The starting design was a helical minibinder of 94 residues, and modelling could not place it reliably on its target, a MerR family transcriptional regulator from Gammaproteobacteria.

Target sequence: MLIGRVAELTGATRKAIRHYESIGLIPEPERSGTYRIYNELDVSVIAMIRQAQVLGFTLKELKEIVSIKIKKKNYQLILLVH

Starting binder sequence: NSPLEIGKRRLERMREAFKKIAENSEDALEGVEELVETAPTLLEQAGEEAREIAEENGSEFEEYLKAVKAVFSEIIAVVFEKIEEHEELEKLLQ

The two are predicted to dock like this:
């Protein structure tokens, strides 16, 4: 599906979706010519990011979460879960 | 029950559910799809509960929001990790 439909389904603006891509928060989408093509998984991830921002997460915080997950090697997940 | 109590109980249920998904998620595209489909809805519900808490008792809003962020930081990290694994697997199979 194209970026306009993704924006409708997720509540994110097209500018926000492109920004998520540019900062590496989501992977680069498939392309058909000049058009970005998104799948259902992309829509769900963008919706999650958008709702997290509504809740008060910053994009910086979201990127740090990805980086911290790589560094943790399960140690903090174990501590937080039990 | 107050919105704070309801929200905290729901957060603990979400943490437990995602812990189980994370434990099983090495194996399944199905686990990735479940996490990714569920997380936006759970975040929306948490946001609505936070808004209700702020309207009733603003001093409890910051406490609740901190708890939400802790839980969802773990959930979001797991979702991103599984998405990367899924994409790598798809490239290998296609």
């Amino acid at each position: 599906m194209l970026i306009g439909r993704v924006a409708e389904l997720t509540g994110a603006t097209r500018k926000a979706i492109r920004h998520y891509e540019s900062i590496g928060l989501i992977p680069e989408p498939e392309r058909s010519g000049t058009y970005r093509i998104y799948n259902e998984l992309d829509v769900s991830v963008i919706a999650m990011i958008r709702q997290a921002q509504v809740l008060g997460f910053t994009l910086k915080e979201l990127k740090e979460i990805v980086s911290i997950k790589i560094k943790k090697k399960n140690y903090q997940l174990i501590l937080l879960v039990h | 029950n107050s919105p704070l109590e309801i929200g905290k109980r729901r957060l603990e249920r979400m943490r437990e559910a995602f812990k189980k998904i994370a434990e099983n998620s090495e194996d399944a595209l199905e686990g990735v799809e479940e996490l990714v489909e569920t997380a936006p809805t759970l975040l929306e519900q948490a946001g609505e509960e936070a808004r209700e808490i702020a309207e009733e008792n603003g001093s409890e809003f910051e406490e609740y929001l901190k708890a939400v962020k802790a839980v969802f930081s773990e959930i979001i990290a797991v979702v991103f990790e599984k998405i990367e694994e899924h994409e790598e697997l798809e490239k290998l199979l296609q």

All structures and binding effects described here were computed, and none was checked by experiment. Each design was made from, and compared with, the best one so far, termed the baseline.

## Design 1: Ala46 and Lys69

Mutating binder Ala46 to Tyr in helix 2 and Lys69 to Leu in helix 3 was predicted to diminish binding. Both mutations added hydrophobic surface, but neither this design nor the baseline had a dependable pose, so no contact could explain the decline. The pair was discarded.

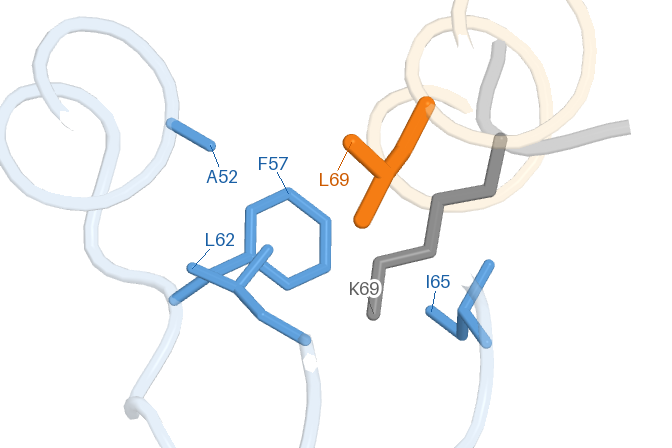
Binder Lys69 to Leu, with the old binder overlaid on the new pose, the old side chain in gray, the new in orange, and target Ala52, Phe57, Leu62 and Ile65 in blue. Dashes in these pictures mark polar contacts in a single prediction; some don't hold up in repeat predictions, and the text doesn't count them.

## Design 2: Lys69

On its own, binder Lys69 to Trp was inferior by the score. Exchanging a flexible, positively charged side chain for a bulky aromatic one left the placement unresolved, and the starting design remained the baseline.

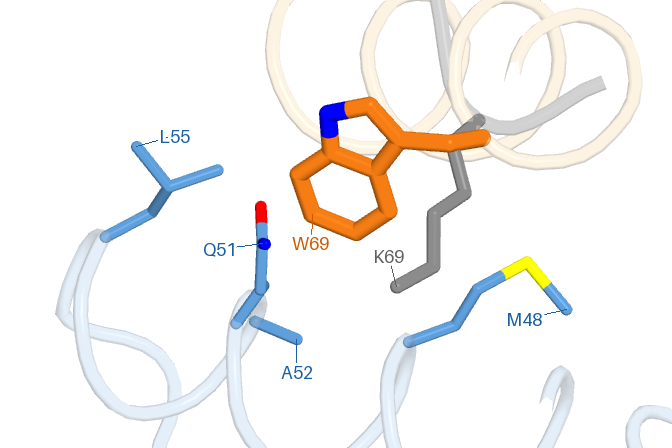
Binder Lys69 to Trp near target Met48, Gln51, Ala52 and Leu55, with the old binder overlaid on the new pose.

## Design 3: Val68 and Ala77

Two mutations in binder helix 3, Val68 to His and Ala77 to Gly, were together predicted to be harmful and were dropped. Glycine tends to destabilize helices and histidine is more polar than valine, but without a credible pose either explanation was conjecture.

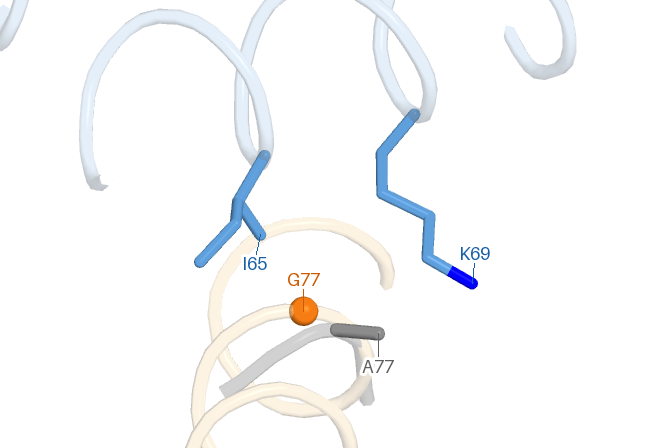
Binder Ala77 to Gly near target Ile65 and Lys69, with the old binder overlaid on the new pose.

## Design 4: Lys69 and Val79

Combining binder Lys69 to Arg with Val79 to Ala gave a design inferior by the score. Arginine preserved the positive charge, while alanine removed some nonpolar surface from helix 3. The binding mode was still too uncertain to interpret, and the baseline stood.

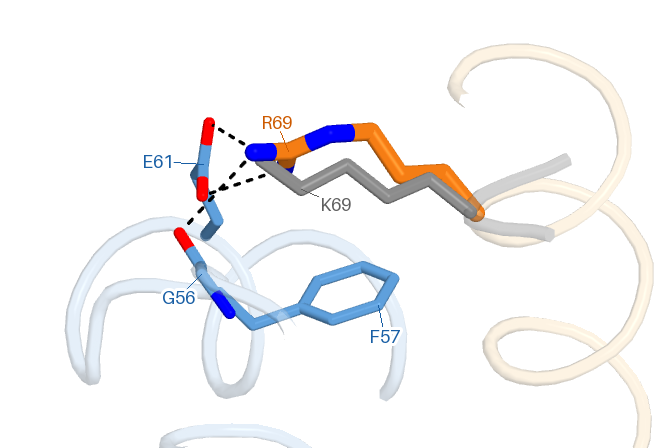
Binder Lys69 to Arg beside target Gly56, Phe57 and Glu61.

## Design 5: Ile83

Shortening binder Ile83 to Val in helix 3 was predicted to boost binding. The binder now adopted a well-defined pose, with Val83 resting against target Leu41. Valine keeps the branched, hydrophobic character of isoleucine with one carbon fewer, which may have let the helix settle more easily against the target. This design became the baseline.

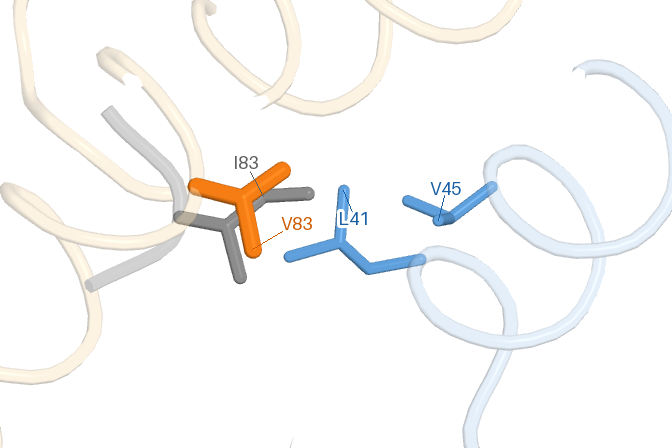
Binder Ile83 to Val beside target Leu41 and Val45.

## Design 6: Leu43 and Phe80

Binder Leu43 to Asp in helix 2, together with Phe80 to Trp in helix 3, was predicted to be very harmful. In the baseline, Leu43 lay against target Met48, Gln51, Ala52 and Leu55. Phe80 contacted target Met48, Val66 and Lys69, and its backbone hydrogen-bonded to that lysine. The mutant had no reliable pose and was rejected. A charge on a largely nonpolar patch, an oversized ring, or both could have been responsible.

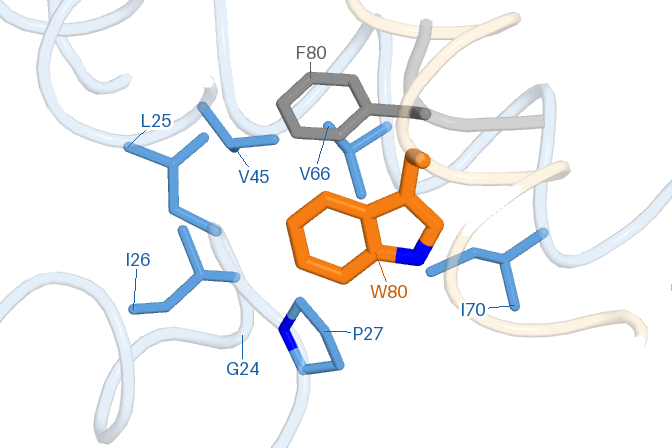
Binder Phe80 to Trp among target residues including Leu25, Pro27, Val45, Val66 and Ile70.

## Design 7: Glu84 and Glu87

Changing binder Glu84 to Ser and Glu87 to Leu, late in helix 3, was predicted to be harmless but brought no gain. Ser84 gave up the salt bridge to target Lys69, and Leu87 only grazed target Pro27, a loop residue against which Glu87 had rested. These contacts therefore appeared dispensable. The baseline was unchanged.

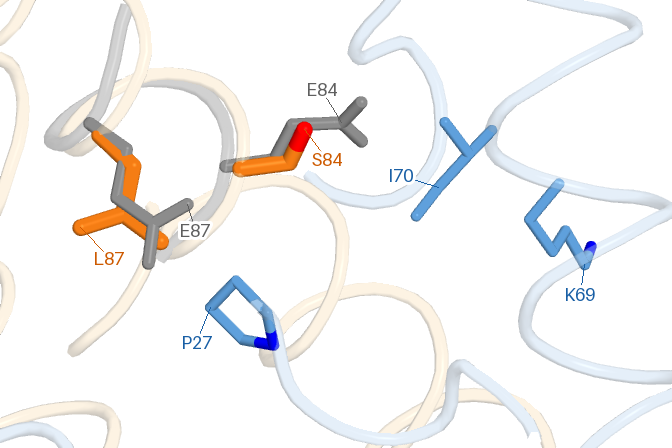
Binder Glu84 to Ser and Glu87 to Leu near target Pro27, Lys69 and Ile70.

## Design 8: Val32 and Leu43

The binder mutations Val32 to Ser and Leu43 to Gln were predicted to diminish binding sharply. Val32 had touched target Leu41, while Leu43 met the same target helix farther along, from Met48 to Leu55. With both positions polar, the binder could no longer be placed with confidence, suggesting that helix 2 depended on nonpolar packing at one or both sites. Neither mutation was kept.

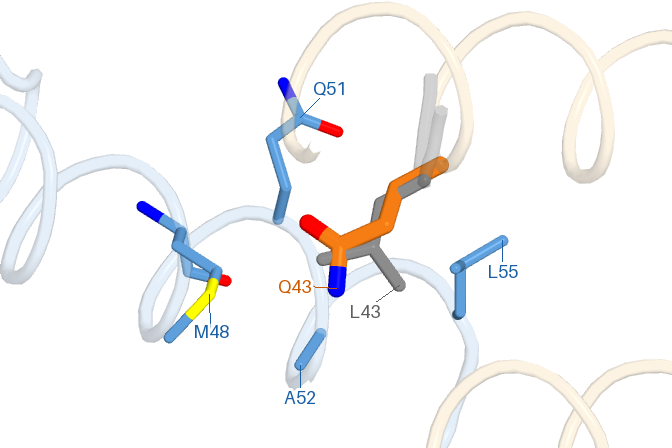
Binder Leu43 to Gln with target Met48, Gln51, Ala52 and Leu55.

## Design 9: Leu43 and Ser73

Pairing binder Leu43 to Gln with Ser73 to Ala in helix 3 was inferior by the score. Gln43 still reached target Gln51 and Leu55 but lost Met48 and Ala52. Ala73 settled against target Phe57, whereas serine had only brushed Phe57 and Ile65. The binder also moved, bringing its Phe72 onto target Leu55 and breaking both the hydrogen bond from its Lys69 to the target Gly56 backbone and the salt bridge from its Glu84 to target Lys69. The new packing apparently did not offset these losses, and the baseline was retained.

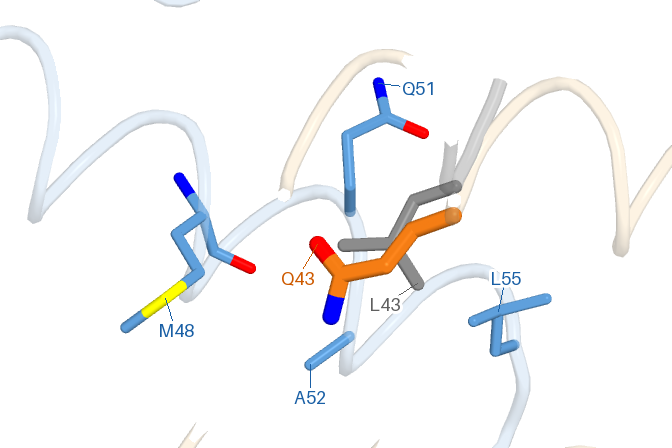
Binder Leu43 to Gln alongside target Met48, Gln51, Ala52 and Leu55.

## Design 10: Glu33 and Pro40

Binder Glu33 to Leu and Pro40 to Thr, both in helix 2, were predicted to boost binding greatly. Leu33 packed against target Glu40 and Leu41, which the glutamate had scarcely reached. Pro40 had contacted target Ala47 and Met48, while Thr40 contacted Met48 and Gln51. Elsewhere, binder Leu29 gained target Leu41 and binder Glu44 gained target Gln51, although binder Val36 lost Leu41 and binder Leu43 lost Met48 and Leu55.

Leucine plausibly suited a site with one acidic and one hydrophobic neighbour better than glutamate did, and removing proline may have made the helix more regular. The two contributions could not be separated, and both mutations entered the baseline.

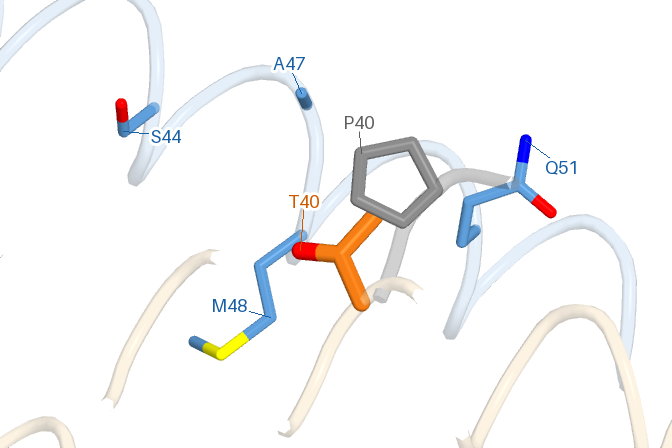
Binder Pro40 to Thr near target Ser44, Ala47, Met48 and Gln51.

## Design 11: Glu37 and Leu43

With binder Glu37 to Arg and Leu43 to Gln in helix 2, the design was far inferior by the score and was set aside. Glu37 had skimmed target Ser44, and Arg37 found no lasting partner. Position 43 moved from target Gln51 and Ala52 to Gln51, Val54 and Leu55. In the altered pose, binder Thr40 hydrogen-bonded to target Gln51 and binder Phe72 met Met48 and Gln51. However, binder Leu33 left target Glu40 and Leu41 and binder Val36 left Val45, losses that may have outweighed the gains.

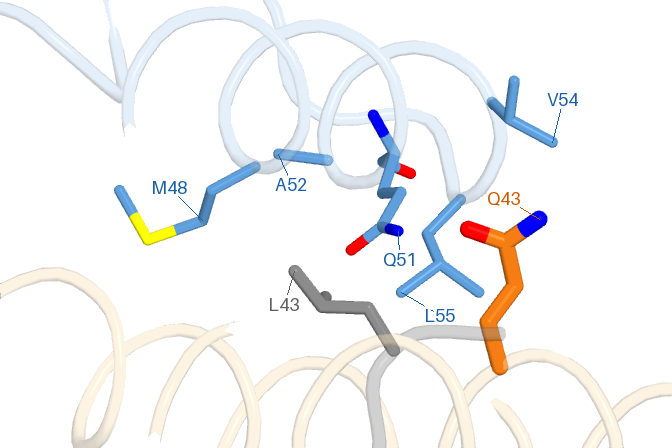
Binder Leu43 to Gln near target Met48, Gln51, Ala52, Val54 and Leu55.

## Design 12: Glu23 and Arg51

Binder Glu23 to Phe in helix 1 and Arg51 to Tyr in helix 2 were predicted to be harmless, leaving the design level with the baseline. Neither position engaged the target consistently before or after mutation, so the aromatic rings seemed to add nothing to the interface. They were not adopted.

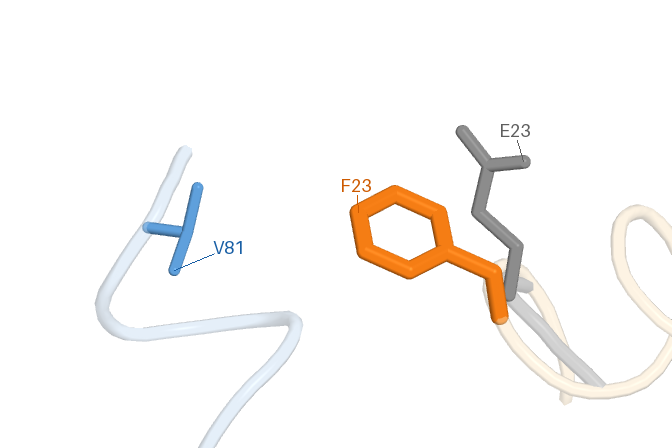
Binder Glu23 to Phe with target Val81.

## Design 13: Thr41

Mutation of binder Thr41 to Ala was neutral by the score and was not carried forward. Although it adjoined the interface residue Thr40 in helix 2, position 41 made no persistent target contact with either side chain, which probably explained the tolerance.

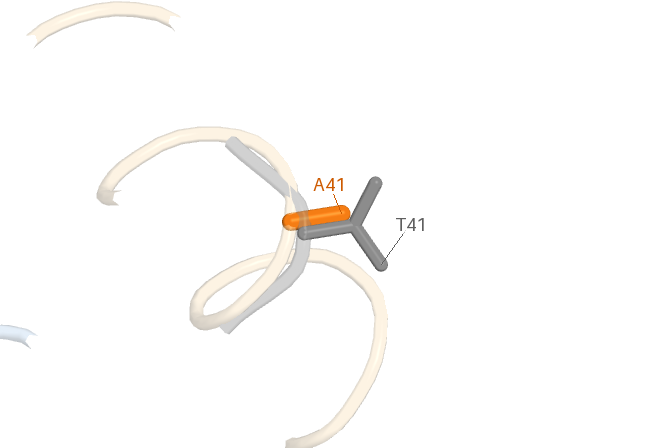
Binder Thr41 to Ala, with no target residue near enough to be drawn.

## Design 14: Val32 and Lys69

Together, binder Val32 to Ala and Lys69 to Glu were predicted to be strongly harmful. Lys69 had lain against the target loop at Gly56 and Phe57, hydrogen-bonding to the Gly56 backbone and forming a salt bridge with target Glu61. Glu69 kept only the Phe57 contact. Ala32 still touched target Leu41, which binder His86 now also reached. The charge reversal seemed the likelier cause, since glutamate cannot donate that hydrogen bond and would repel Glu61, but it was not tested alone. The pair was rejected.

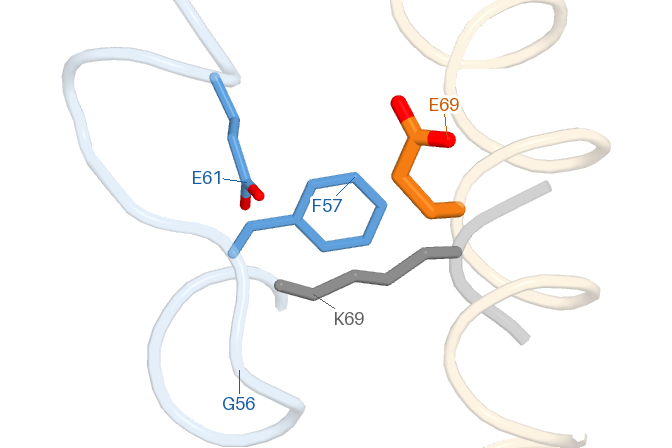
Binder Lys69 to Glu beside target Gly56, Phe57 and Glu61.

## Design 15: Glu37 and His86

Binder Glu37 to Asp in helix 2 and His86 to Phe in helix 3 left predicted binding about the same. Two marginal contacts became definite: Asp37 hydrogen-bonded to target Ser44, and Phe86 rested on target Leu41. The contacts did not explain why no benefit followed, and the baseline stayed in place.

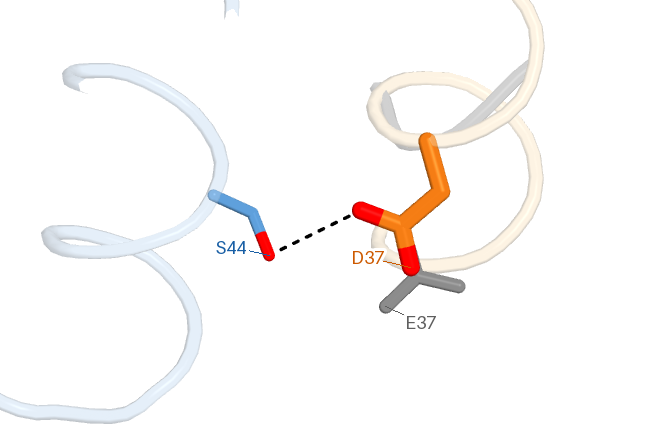
Binder Glu37 to Asp beside target Ser44.

## Design 16: Leu43

Made alone, binder Leu43 to Gln was predicted to diminish binding severely. Glutamine retained target Gln51 but exchanged Ala52 for Val54 and Leu55, and the binder was displaced. Its Thr40 gained a hydrogen bond to target Gln51, and its Phe72 reached Gln51 and Ala52. Meanwhile, binder Leu33, Val36 and Thr40 lost target Leu41, Val45 and Met48, respectively.

This mutation was thus sufficient for a large predicted loss and was discarded. A polar amide probably fitted poorly against the methyl group of target Ala52, disturbing packing along helix 2.

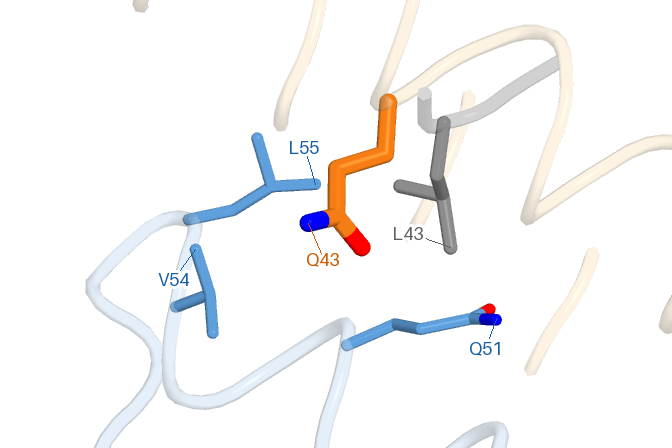
Binder Leu43 to Gln near target Gln51, Val54 and Leu55, with the old binder overlaid on the new pose.

## Design 17: Leu65 and Glu74

The design carrying binder Leu65 to Met and Glu74 to Pro, both in helix 3, was superior by the score. Met65 lay against target Leu55, which leucine had hardly touched, and Pro74 met target Ile78, whereas glutamate had lacked a stable partner. Binder Phe18, Ala46 and Lys69 also gained packing against target Leu79, Leu55 and Glu61, respectively. The longer reach of methionine or the nonpolar ring of proline may have helped, despite proline's tendency to disrupt helices. Neither was isolated, and both were carried forward.

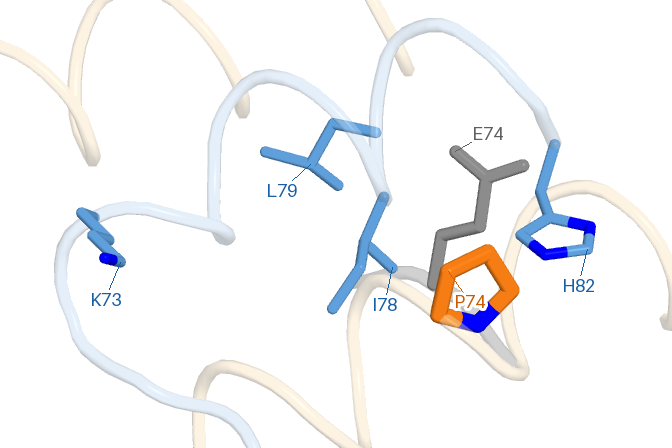
Binder Glu74 to Pro near target Lys73, Ile78, Leu79 and His82.

## Design 18: Glu37 and Ile76

Binder Glu37 to Arg with Ile76 to Leu was predicted to be harmless, though no better than the baseline. Arg37 replaced a faint contact with target Ser44 by a salt bridge to target Glu40. In helix 3, Leu76 kept target Phe57 and Ile65 while trading Leu62 for Met48. Binder Arg15 lost its hydrogen bond to the target His82 backbone, and binder Val78 lost target Leu79. Gains and losses may have cancelled, and the mutations were not retained.

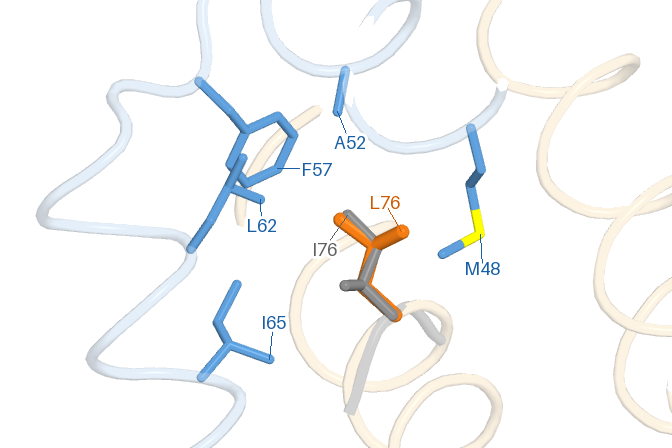
Binder Ile76 to Leu among target Met48, Ala52, Phe57, Leu62 and Ile65.

## Design 19: Ala39 and Val79

Mutating binder Ala39 to Val in helix 2 and Val79 to Thr in helix 3 made little difference by the score. Val39 engaged target Met48 more fully than alanine had, and Thr79, similar in shape to valine, preserved its own Met48 contact. Binder Arg15 again lost its hydrogen bond to the target His82 backbone, perhaps offsetting the added packing. The baseline was kept.

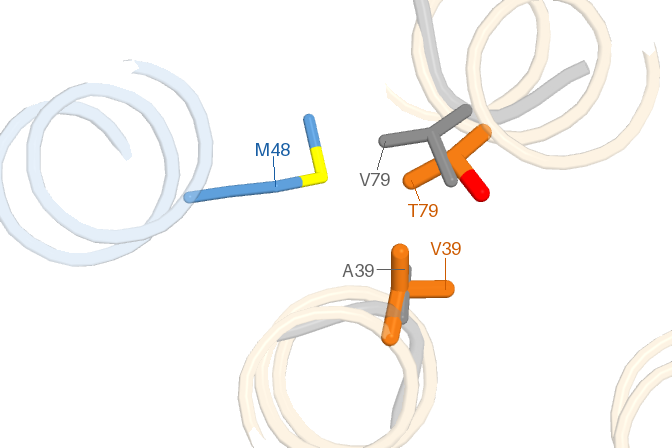
Binder Val79 to Thr and Ala39 to Val beside target Met48.

## The resulting interface

Design 17 was the best overall and was far superior to the starting design by the score. It had a confidently modelled interface and carried Glu33 to Leu, Pro40 to Thr, Leu65 to Met, Glu74 to Pro and Ile83 to Val.

Final binder sequence: NSPLEIGKRRLERMREAFKKIAENSEDALEGVLELVETATTLLEQAGEEAREIAEENGSEFEEYMKAVKAVFSPIIAVVFEKVEEHEELEKLLQ

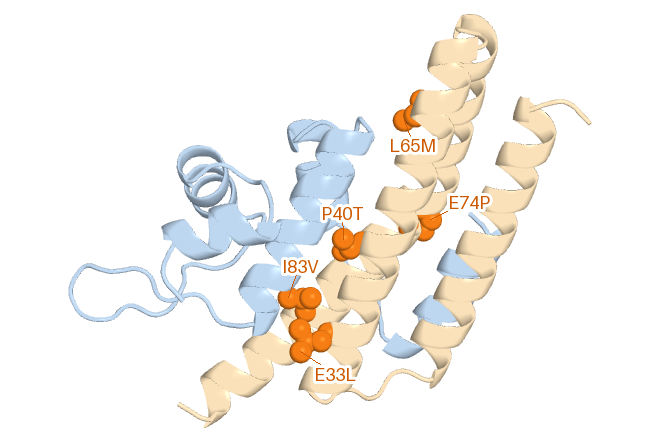
The final complex, with the target in pale blue, the binder in pale orange, and side chains that differ from the start as orange spheres.

The predictions favored a largely nonpolar face along the target helix running from Glu40 to Leu55. Binder Leu29, Val32, Leu33 and the compact Val83 gathered around target Leu41, and binder Val36, Thr40 and Val79 covered Met48. Binder Leu43 met target Gln51 and Ala52, while binder Ala46, Met65 and Val68 surrounded Leu55. On helix 3, the large hydrophobic residues Phe72, Ile76 and Phe80 covered a target surface that included Ile49, Phe57, Leu62, Ile65 and Val66. Binder Phe18, Pro74 and Val78 extended the packing to target Tyr75, Ile78 and Leu79.

Among polar contacts, the predictions favored lysine at binder position 69, where it could reach both the target Gly56 backbone and Glu61; every design replacing it fared worse, even one with arginine. They disfavored glutamine in place of binder Leu43, while Asp43, Trp80 and Ser or Ala at position 32 were suspect only from paired mutations. Changes away from the interface or at binder Glu84 and Glu87 mattered little, and designs adding a polar bond at position 37 gained nothing. Predicted binding was best served by extending hydrophobic packing while preserving binder Leu43 and Lys69.